The target was a DUF3024 domain-containing protein from Gammaproteobacteria.

Target sequence: MVNRGALMLRYSQVAVDWLNKVDPVPTSELTVESVNEERTVYLVSNEVADSPDSVMAWVKLNHLVLFEGELFQWYVDESLWPKKRNWALFQEWFTIECHSVVEDTMIGHPIIDDDA

Starting minibinder sequence: SKAEEIKERAGEVAEKIDETIKGFEEGELSFKYTKEKLRSILSDAENYKAQIEGGGFKPEELSAEEKLVVYNEMKKLIAKAESALAELEAAEQ

Modelled complex:
Amino acid sequence: MVNRGALMLRYSQVAVDWLNKVDPVPTSELTVESVNEERTVYLVSNEVADSPDSVMAWVKLNHLVLFEGELFQWYVDESLWPKKRNWALFQEWFTIECHSVVEDTMIGHPIIDDDA
Amino acid sequence: SKAEEIKERAGEVAEKIDETIKGFEEGELSFKYTKEKLRSILSDAENYKAQIEGGGFKPEELSAEEKLVVYNEMKKLIAKAESALAELEAAEQ
């Protein structure tokens, strides 16, 4: 067991509708199911992952960085992003999922950042 | 004809695969966008092919000859999307 929680953002239909609306190469439409099949896992401290209230407070404080990070993963061209990226829109797009128990099966092999 | 329309649409999707890969290679489209679009195209083509294999189309919708055209076009799209995905994932490494 590691001293981290695992946080993920679940995309809503509203968010997926936006992704399809601004799609620069429209073909097949993305679905809520397809978008949510593989998502970024954010490692957070145990203190953050301790309760629903602590998770919510941390996400609210950091929502702009999270929102822009998610948007950049989809669209490098910032002109495709929603102009107002406030907390209300964040909550409309994302449901917060967080797990307080994380197991690292790579015993003796610490996590490293390949880009660092 | 219906078969001609299907071939035309499949050709358009094949061109969009190429456009998407080119946009990724030129840095205009992100890895995540490119991967998810290719997976969506692959899924749609596989679903359409499965409907043909399962006899899901009524005779008045597609003739036997039209079903064969659709089947072959979907096989080509599946192969193209799979190849593009493999190339994309190798580039991520």
């Amino acid at each position: 067991m590691v001293n981290r929680g695992a946080l993920m953002l679940r995309y809503s239909q509203v968010a997926v509708d936006w992704l399809n609306k601004v799609d620069p190469v429209p073909t097949s439409e993305l679905t809520v199911e397809s978008v949510n099949e593989e998502r970024t896992v954010y490692l957070v401290s145990n203190e953050v992952a301790d309760s629903p209230d602590s998770v919510m407070a941390w996400v609210k404080l950091n929502h702009l960085v999270l929102f822009e990070g998610e948007l950049f993963q989809w669209y490098v061209d910032e002109s495709l992003w929603p102009k107002k990226r406030n907390w209300a829109l964040f909550q409309e797009w994302f449901t917060i999922e967080c797990h307080s128990v994380v197991e690292d099966t790579m015993i003796g092999h610490p996590i490293i950042d390949d880009d660092a | 004809s219906k078969a001609e329309e299907i071939k035309e649409r499949a050709g358009e999707v094949a061109e969009k695969i190429d456009e998407t890969i080119k946009g990724f290679e030129e840095g205009e489209l992100s890895f995540k966008y490119t991967k998810e679009k290719l997976r969506s195209i692959l899924s749609d083509a596989e679903n359409y092919k499965a409907q043909i294999e399962g006899g899901g189309f009524k005779p008045e919708e597609l003739s036997a000859e039209e079903k064969l055209v659709v089947y072959n076009e979907m096989k080509k799209l599946i192969a193209k999307a799979e190849s593009a995905l493999a190339e994309l994932e190798a580039a991520e490494q």

All structures and binding changes were predicted by computation, and none was confirmed by measurement.

Our model suggested that L29M with D44S greatly hindered recognition of the target. In the binder, loop residue Leu29 had grazed target Pro24 and Val25, while Asp44 in helix 2 had hydrogen-bonded to target Ser28. The mutant could not be placed reliably, and neither mutation could be blamed alone. The starting design remained the running best.

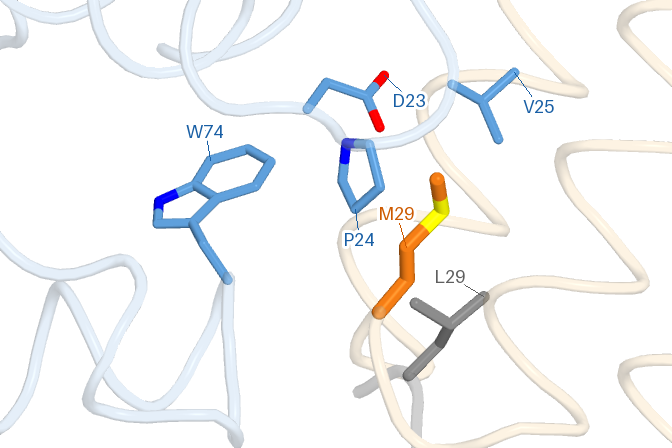
L29M is shown with the old side chain in gray, the new one in orange, and target Asp23, Pro24, Val25 and Trp74 in blue. The close-ups each come from a single predicted structure, whose polar contacts are dashed; the text counts only contacts that most of the models share.

The K32E mutant was expected to bind much more weakly than the running best. Lys32, in binder helix 2, had donated a hydrogen bond to the backbone of target Glu38 and rested against target Gln73 and Trp74. Glutamate cannot donate that bond and brings negative charge toward an acidic surface, which may explain why no dependable complex emerged.

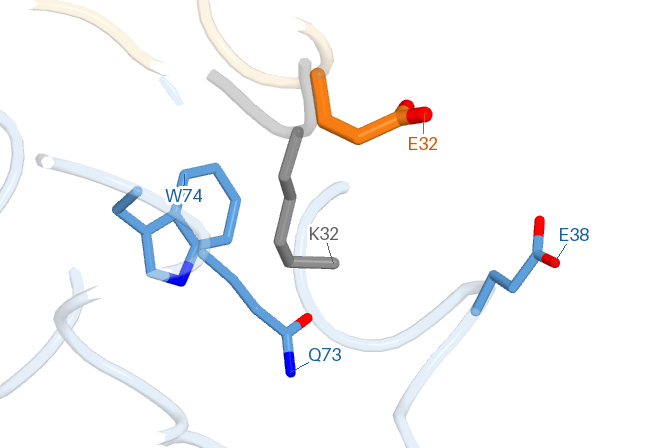
K32E is shown with target Glu38, Gln73 and Trp74.

Under K32A, the interface was predicted to become far weaker. Alanine added no negative charge, yet the binding mode was again uncertain. Repulsion alone therefore seemed insufficient to explain the glutamate result: the lysine's own reach, charge or hydrogen bond probably mattered.

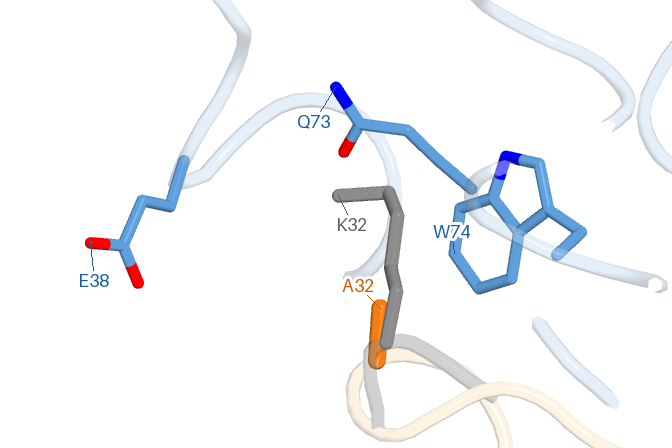
K32A is shown with target Glu38, Gln73 and Trp74.

Carrying K16Y and K37Y, the binder formed a much weaker modelled interaction than the running best. Lys16 in helix 1 had contacted target Val25, Pro26 and Thr27. Lys37 in helix 2 had formed a salt bridge with target Asp23, hydrogen-bonded to Thr27 and the Ser28 backbone, and touched Leu30. Bulky, neutral tyrosines plausibly suited this target loop poorly, but no reliable structure resulted and their effects could not be separated.

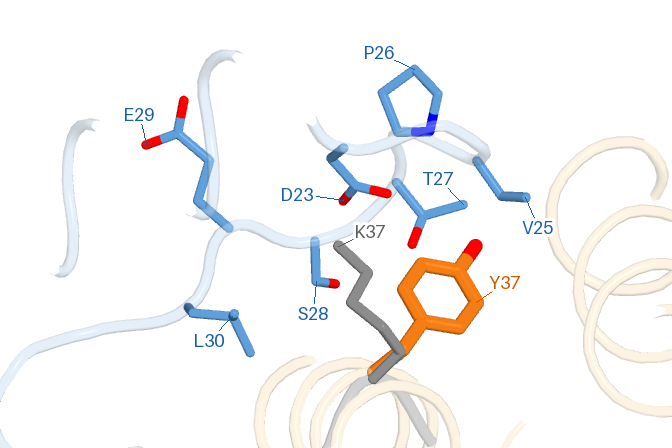
K37Y is laid onto the earlier design's pose, beside target residues including Asp23, Thr27, Ser28 and Leu30.

The predicted outcome of Y33E for engagement of the target was a loss. Tyr33, in binder helix 2, had lain against target Asp23, Pro24 and Tyr75 and hydrogen-bonded to Asp23 and the Val25 backbone. The mutant's placement was uncertain, but trading the ring for a carboxylate probably cost packing and repelled target Asp23.

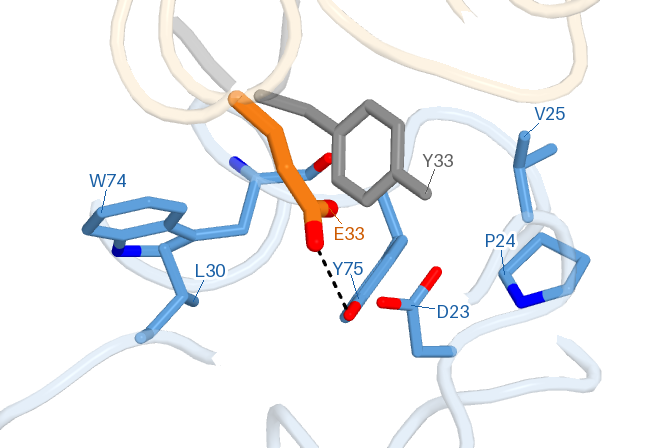
Y33E is shown with target residues including Asp23, Pro24, Val25 and Tyr75.

Our model suggested that K32S with R39K severely hindered recognition, leaving no trustworthy complex. Arg39, in binder helix 2, had formed salt bridges with target Glu37 and Glu38, and lysine preserved its charge. Given the single mutants at binder position 32, losing Lys32 could have sufficed, although a cost from R39K was not excluded.

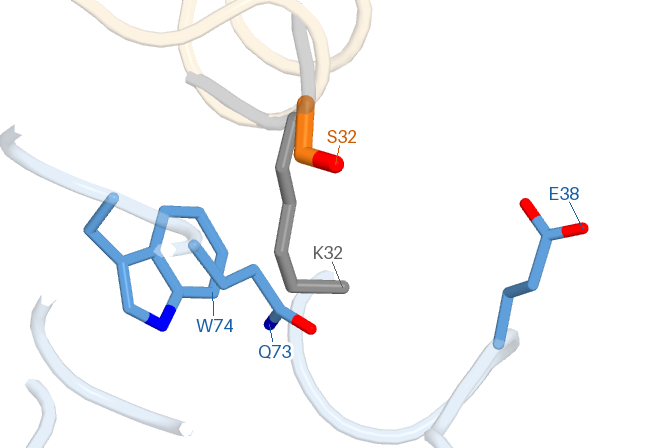
K32S is shown with target Glu38, Gln73 and Trp74.

The S30T mutant was expected to bind much more tightly than the running best. Ser30, in the binder loop before helix 2, had hydrogen-bonded to the backbone of target Gln73 and Trp74. Threonine kept those bonds and also packed against target Gln73, Trp74 and Tyr75. Its extra methyl group apparently filled space at the end of the target helix without displacing the hydroxyl. S30T was carried forward.

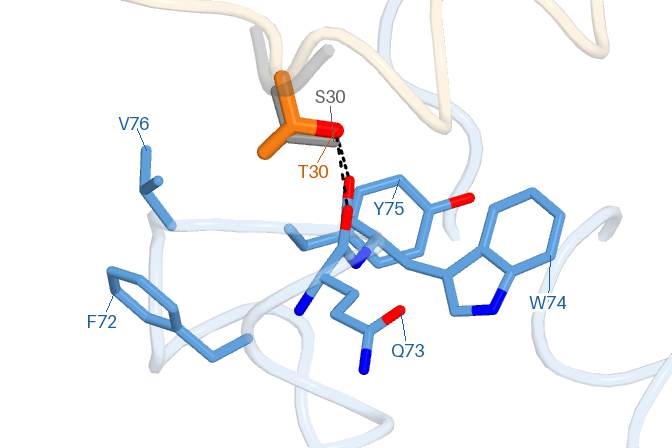
S30T is shown with target Phe72 through Val76.

Under I41S, the predicted interface became neither appreciably stronger nor weaker. Ile41, in binder helix 2, had only brushed target Thr27 and Ser28. Serine gained a hydrogen bond to target Ser28, but binder Ser40 lost its bonds to that residue, so the changes may have cancelled. The mutation was not kept.

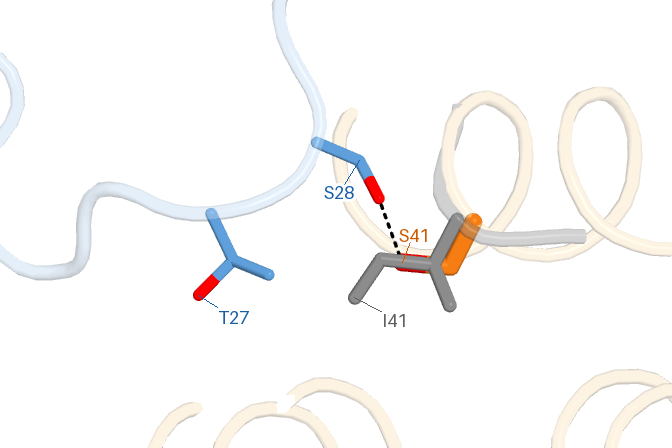
I41S is shown with target Thr27 and Ser28.

Carrying K35I and I41L, the binder formed a far weaker computed interaction than the running best, with no settled orientation. Lys35, in binder helix 2, had made a salt bridge with target Glu38 that isoleucine could not replace. Since binder position 41 had tolerated serine, K35I was the likelier cause, though neither mutation was tested alone.

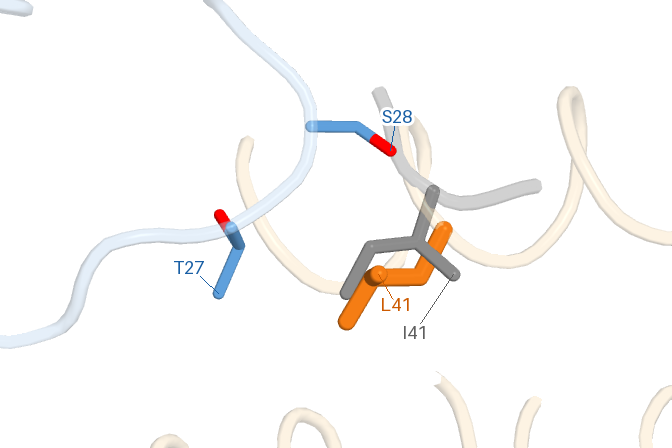
I41L is shown with target Thr27 and Ser28.

For Y33I, the predicted outcome was a loss of engagement. Isoleucine still touched target Trp74 and Tyr75, but gave up the tyrosine's hydrogen bonds and its packing against target Asp23 and Pro24. Contacts from binder helix 1 shifted toward target Thr27, and binder Lys35 lost its salt bridge. Hydrophobic bulk alone seemed a poor substitute for a long ring tipped with a hydroxyl.

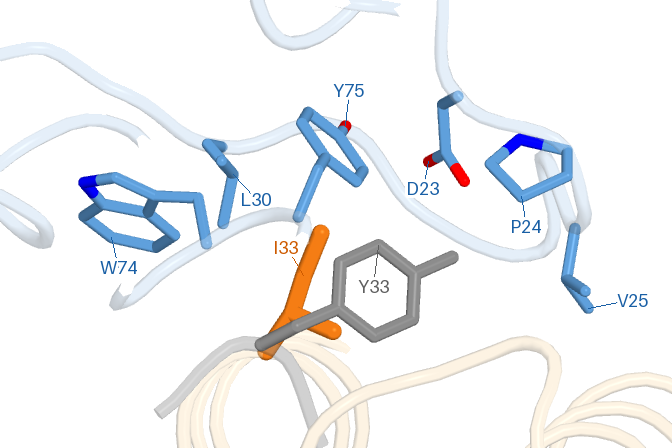
Y33I is shown with target residues including Asp23, Pro24, Trp74 and Tyr75.

Our model suggested that E19W with E28L strongly hindered recognition. Glu19, in binder helix 1, had leaned on target Val25, while Glu28 in the binder loop had scarcely reached target Val76. Although both partners were hydrophobic, the more hydrophobic pair yielded no reliable complex. These modest contacts did not explain so large a loss.

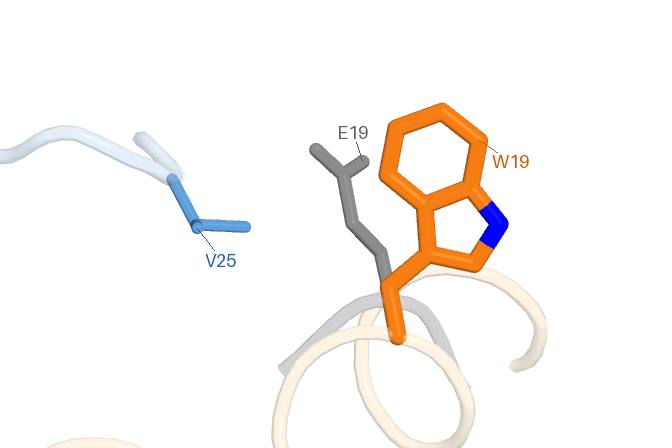
E19W is shown with target Val25.

The E36A mutant was expected to bind more tightly than the running best. Glu36, in binder helix 2, had packed against target Trp74 while holding its negative charge near target Glu38. Alanine retained the tryptophan contact and presumably relieved the repulsion. E36A joined S30T in the running best.

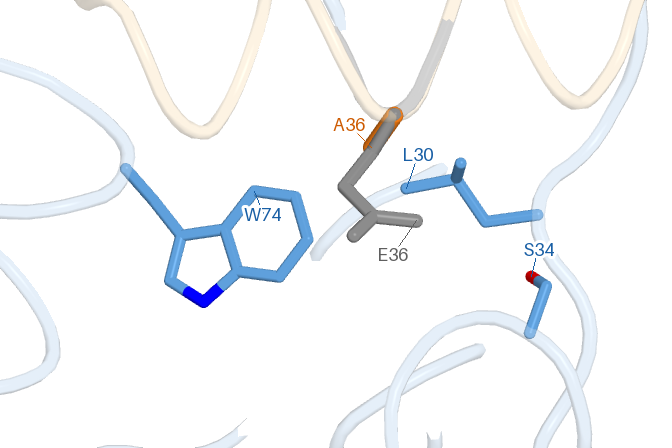
E36A is shown with target Leu30, Ser34 and Trp74.

Under S40A and Y48M, both in binder helix 2, the interface was predicted to become stronger. Ser40 had hydrogen-bonded to target Ser28 and the Glu29 backbone, whereas alanine simply nestled against Ser28. Binder Asp44 gained packing there too, while binder Arg39 lost its bridge to target Glu37. Position 48 made no lasting target contact before or after. A closer fit around Ser28 was plausible, but credit belonged to the pair, and both were kept.

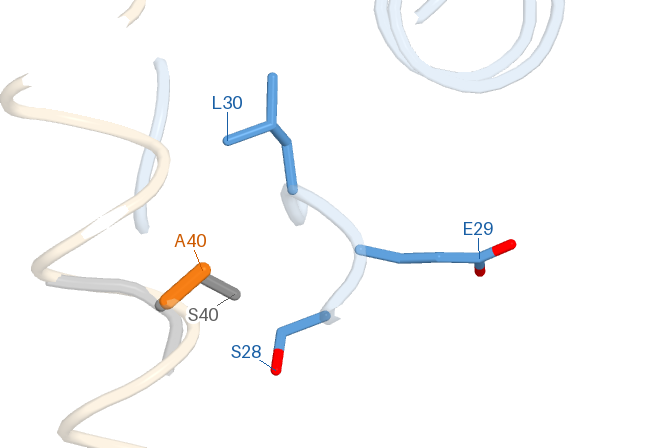
S40A is shown with target Ser28, Glu29 and Leu30.

Carrying E19N, the binder formed a weaker modelled interaction than the running best. The shorter asparagine lost the glutamate's contact with target Val25, suggesting that reach mattered here. A hydrogen bond regained between binder Lys16 and the backbone of target Pro26 apparently did not compensate.

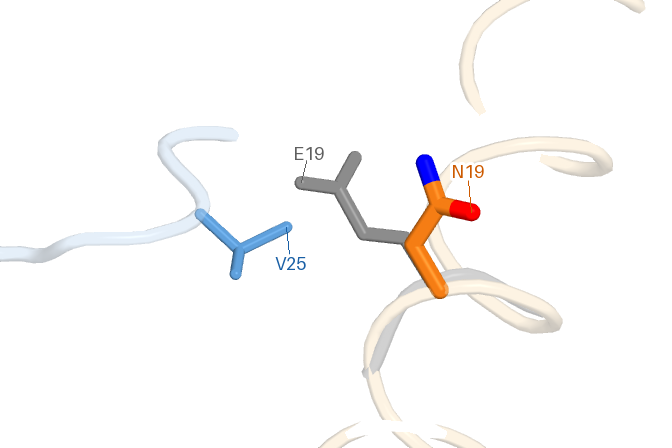
E19N is shown with target Val25.

The predicted outcome of T30S with Y33Q was a large loss of engagement. Serine kept the backbone hydrogen bonds but no longer packed against target Gln73 or Tyr75. Glutamine hydrogen-bonded to target Asp23 and Tyr75 but lost the tyrosine's contacts with Pro24 and Val25. Binder Lys16 and Glu19 also slipped off target Val25. Reversing S30T probably accounted for part of the loss, leaving the share of Y33Q unknown.

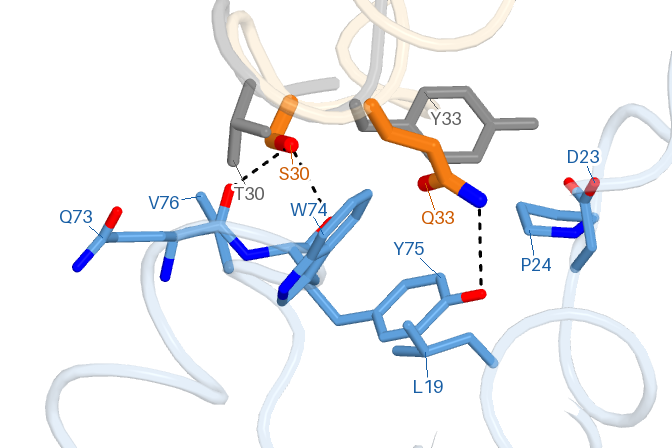
T30S and Y33Q are shown with target residues including Asp23, Pro24, Gln73, Trp74 and Tyr75.

Our model suggested that G54L left recognition essentially unchanged. Neither glycine nor leucine at this position in binder helix 2 made steady contact with the target. Binder Asp44 lost its packing against target Ser28 at no evident cost, and the running best was retained.

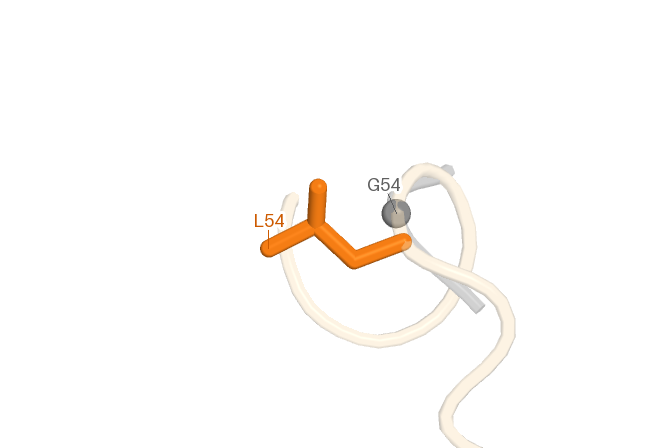
G54L is shown with no target residue close enough to be drawn.

The I41N mutant was expected to bind about as tightly as the running best. Binder Ile41 had rested against target Thr27, and asparagine instead hydrogen-bonded to Thr27 and Ser28. Polar groups give up bonds to water when they pair, which may explain why asparagine, like serine, brought no net gain. It was not kept.

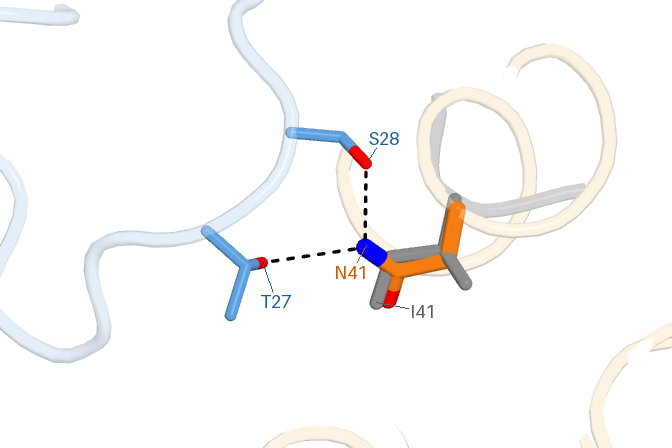
I41N is shown with target Thr27 and Ser28.

The best design overall carried S30T, E36A, S40A and Y48M. Its interface was modelled with confidence, and its predicted binding was far better than that of the start.

Final sequence: SKAEEIKERAGEVAEKIDETIKGFEEGELTFKYTKAKLRAILSDAENMKAQIEGGGFKPEELSAEEKLVVYNEMKKLIAKAESALAELEAAEQ

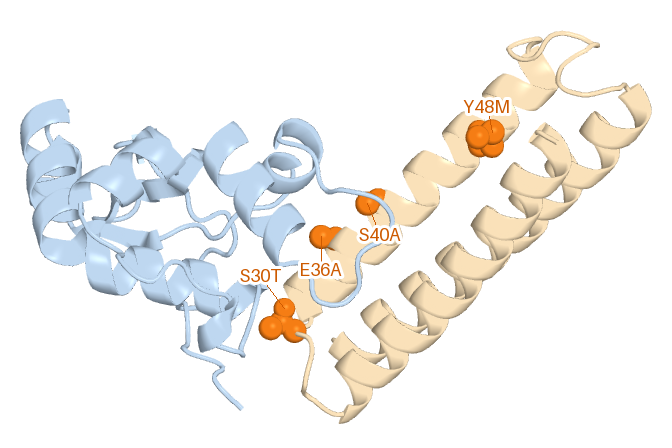
The final complex is shown with the target in pale blue, the binder in pale orange, and side chains that differ from the start as orange spheres.

The predictions favored a binder that held the target's Asp23–Leu30 loop and Gln73–Tyr75 patch together. At binder position 30 they preferred threonine, which combined backbone hydrogen bonding with packing, and at 33 tyrosine, which spanned both regions. They favored lysine at 32, reaching past target Gln73 and Trp74 to the Glu38 backbone, and glutamate over asparagine at 19, against target Val25. Binder Lys35, Lys37 and Arg39 complemented the target's acidic residues, and Lys16 lay along its loop, although these four were changed only in double mutants.

Small, neutral alanine suited binder position 36 and, in company with Y48M, position 40. Position 41 tolerated serine or asparagine, and 54 tolerated leucine. The changes to avoid, by these predictions, were removing binder Lys32, replacing Tyr33 with a smaller side chain, giving up the methyl group of Thr30, and placing negative charge near target Glu38.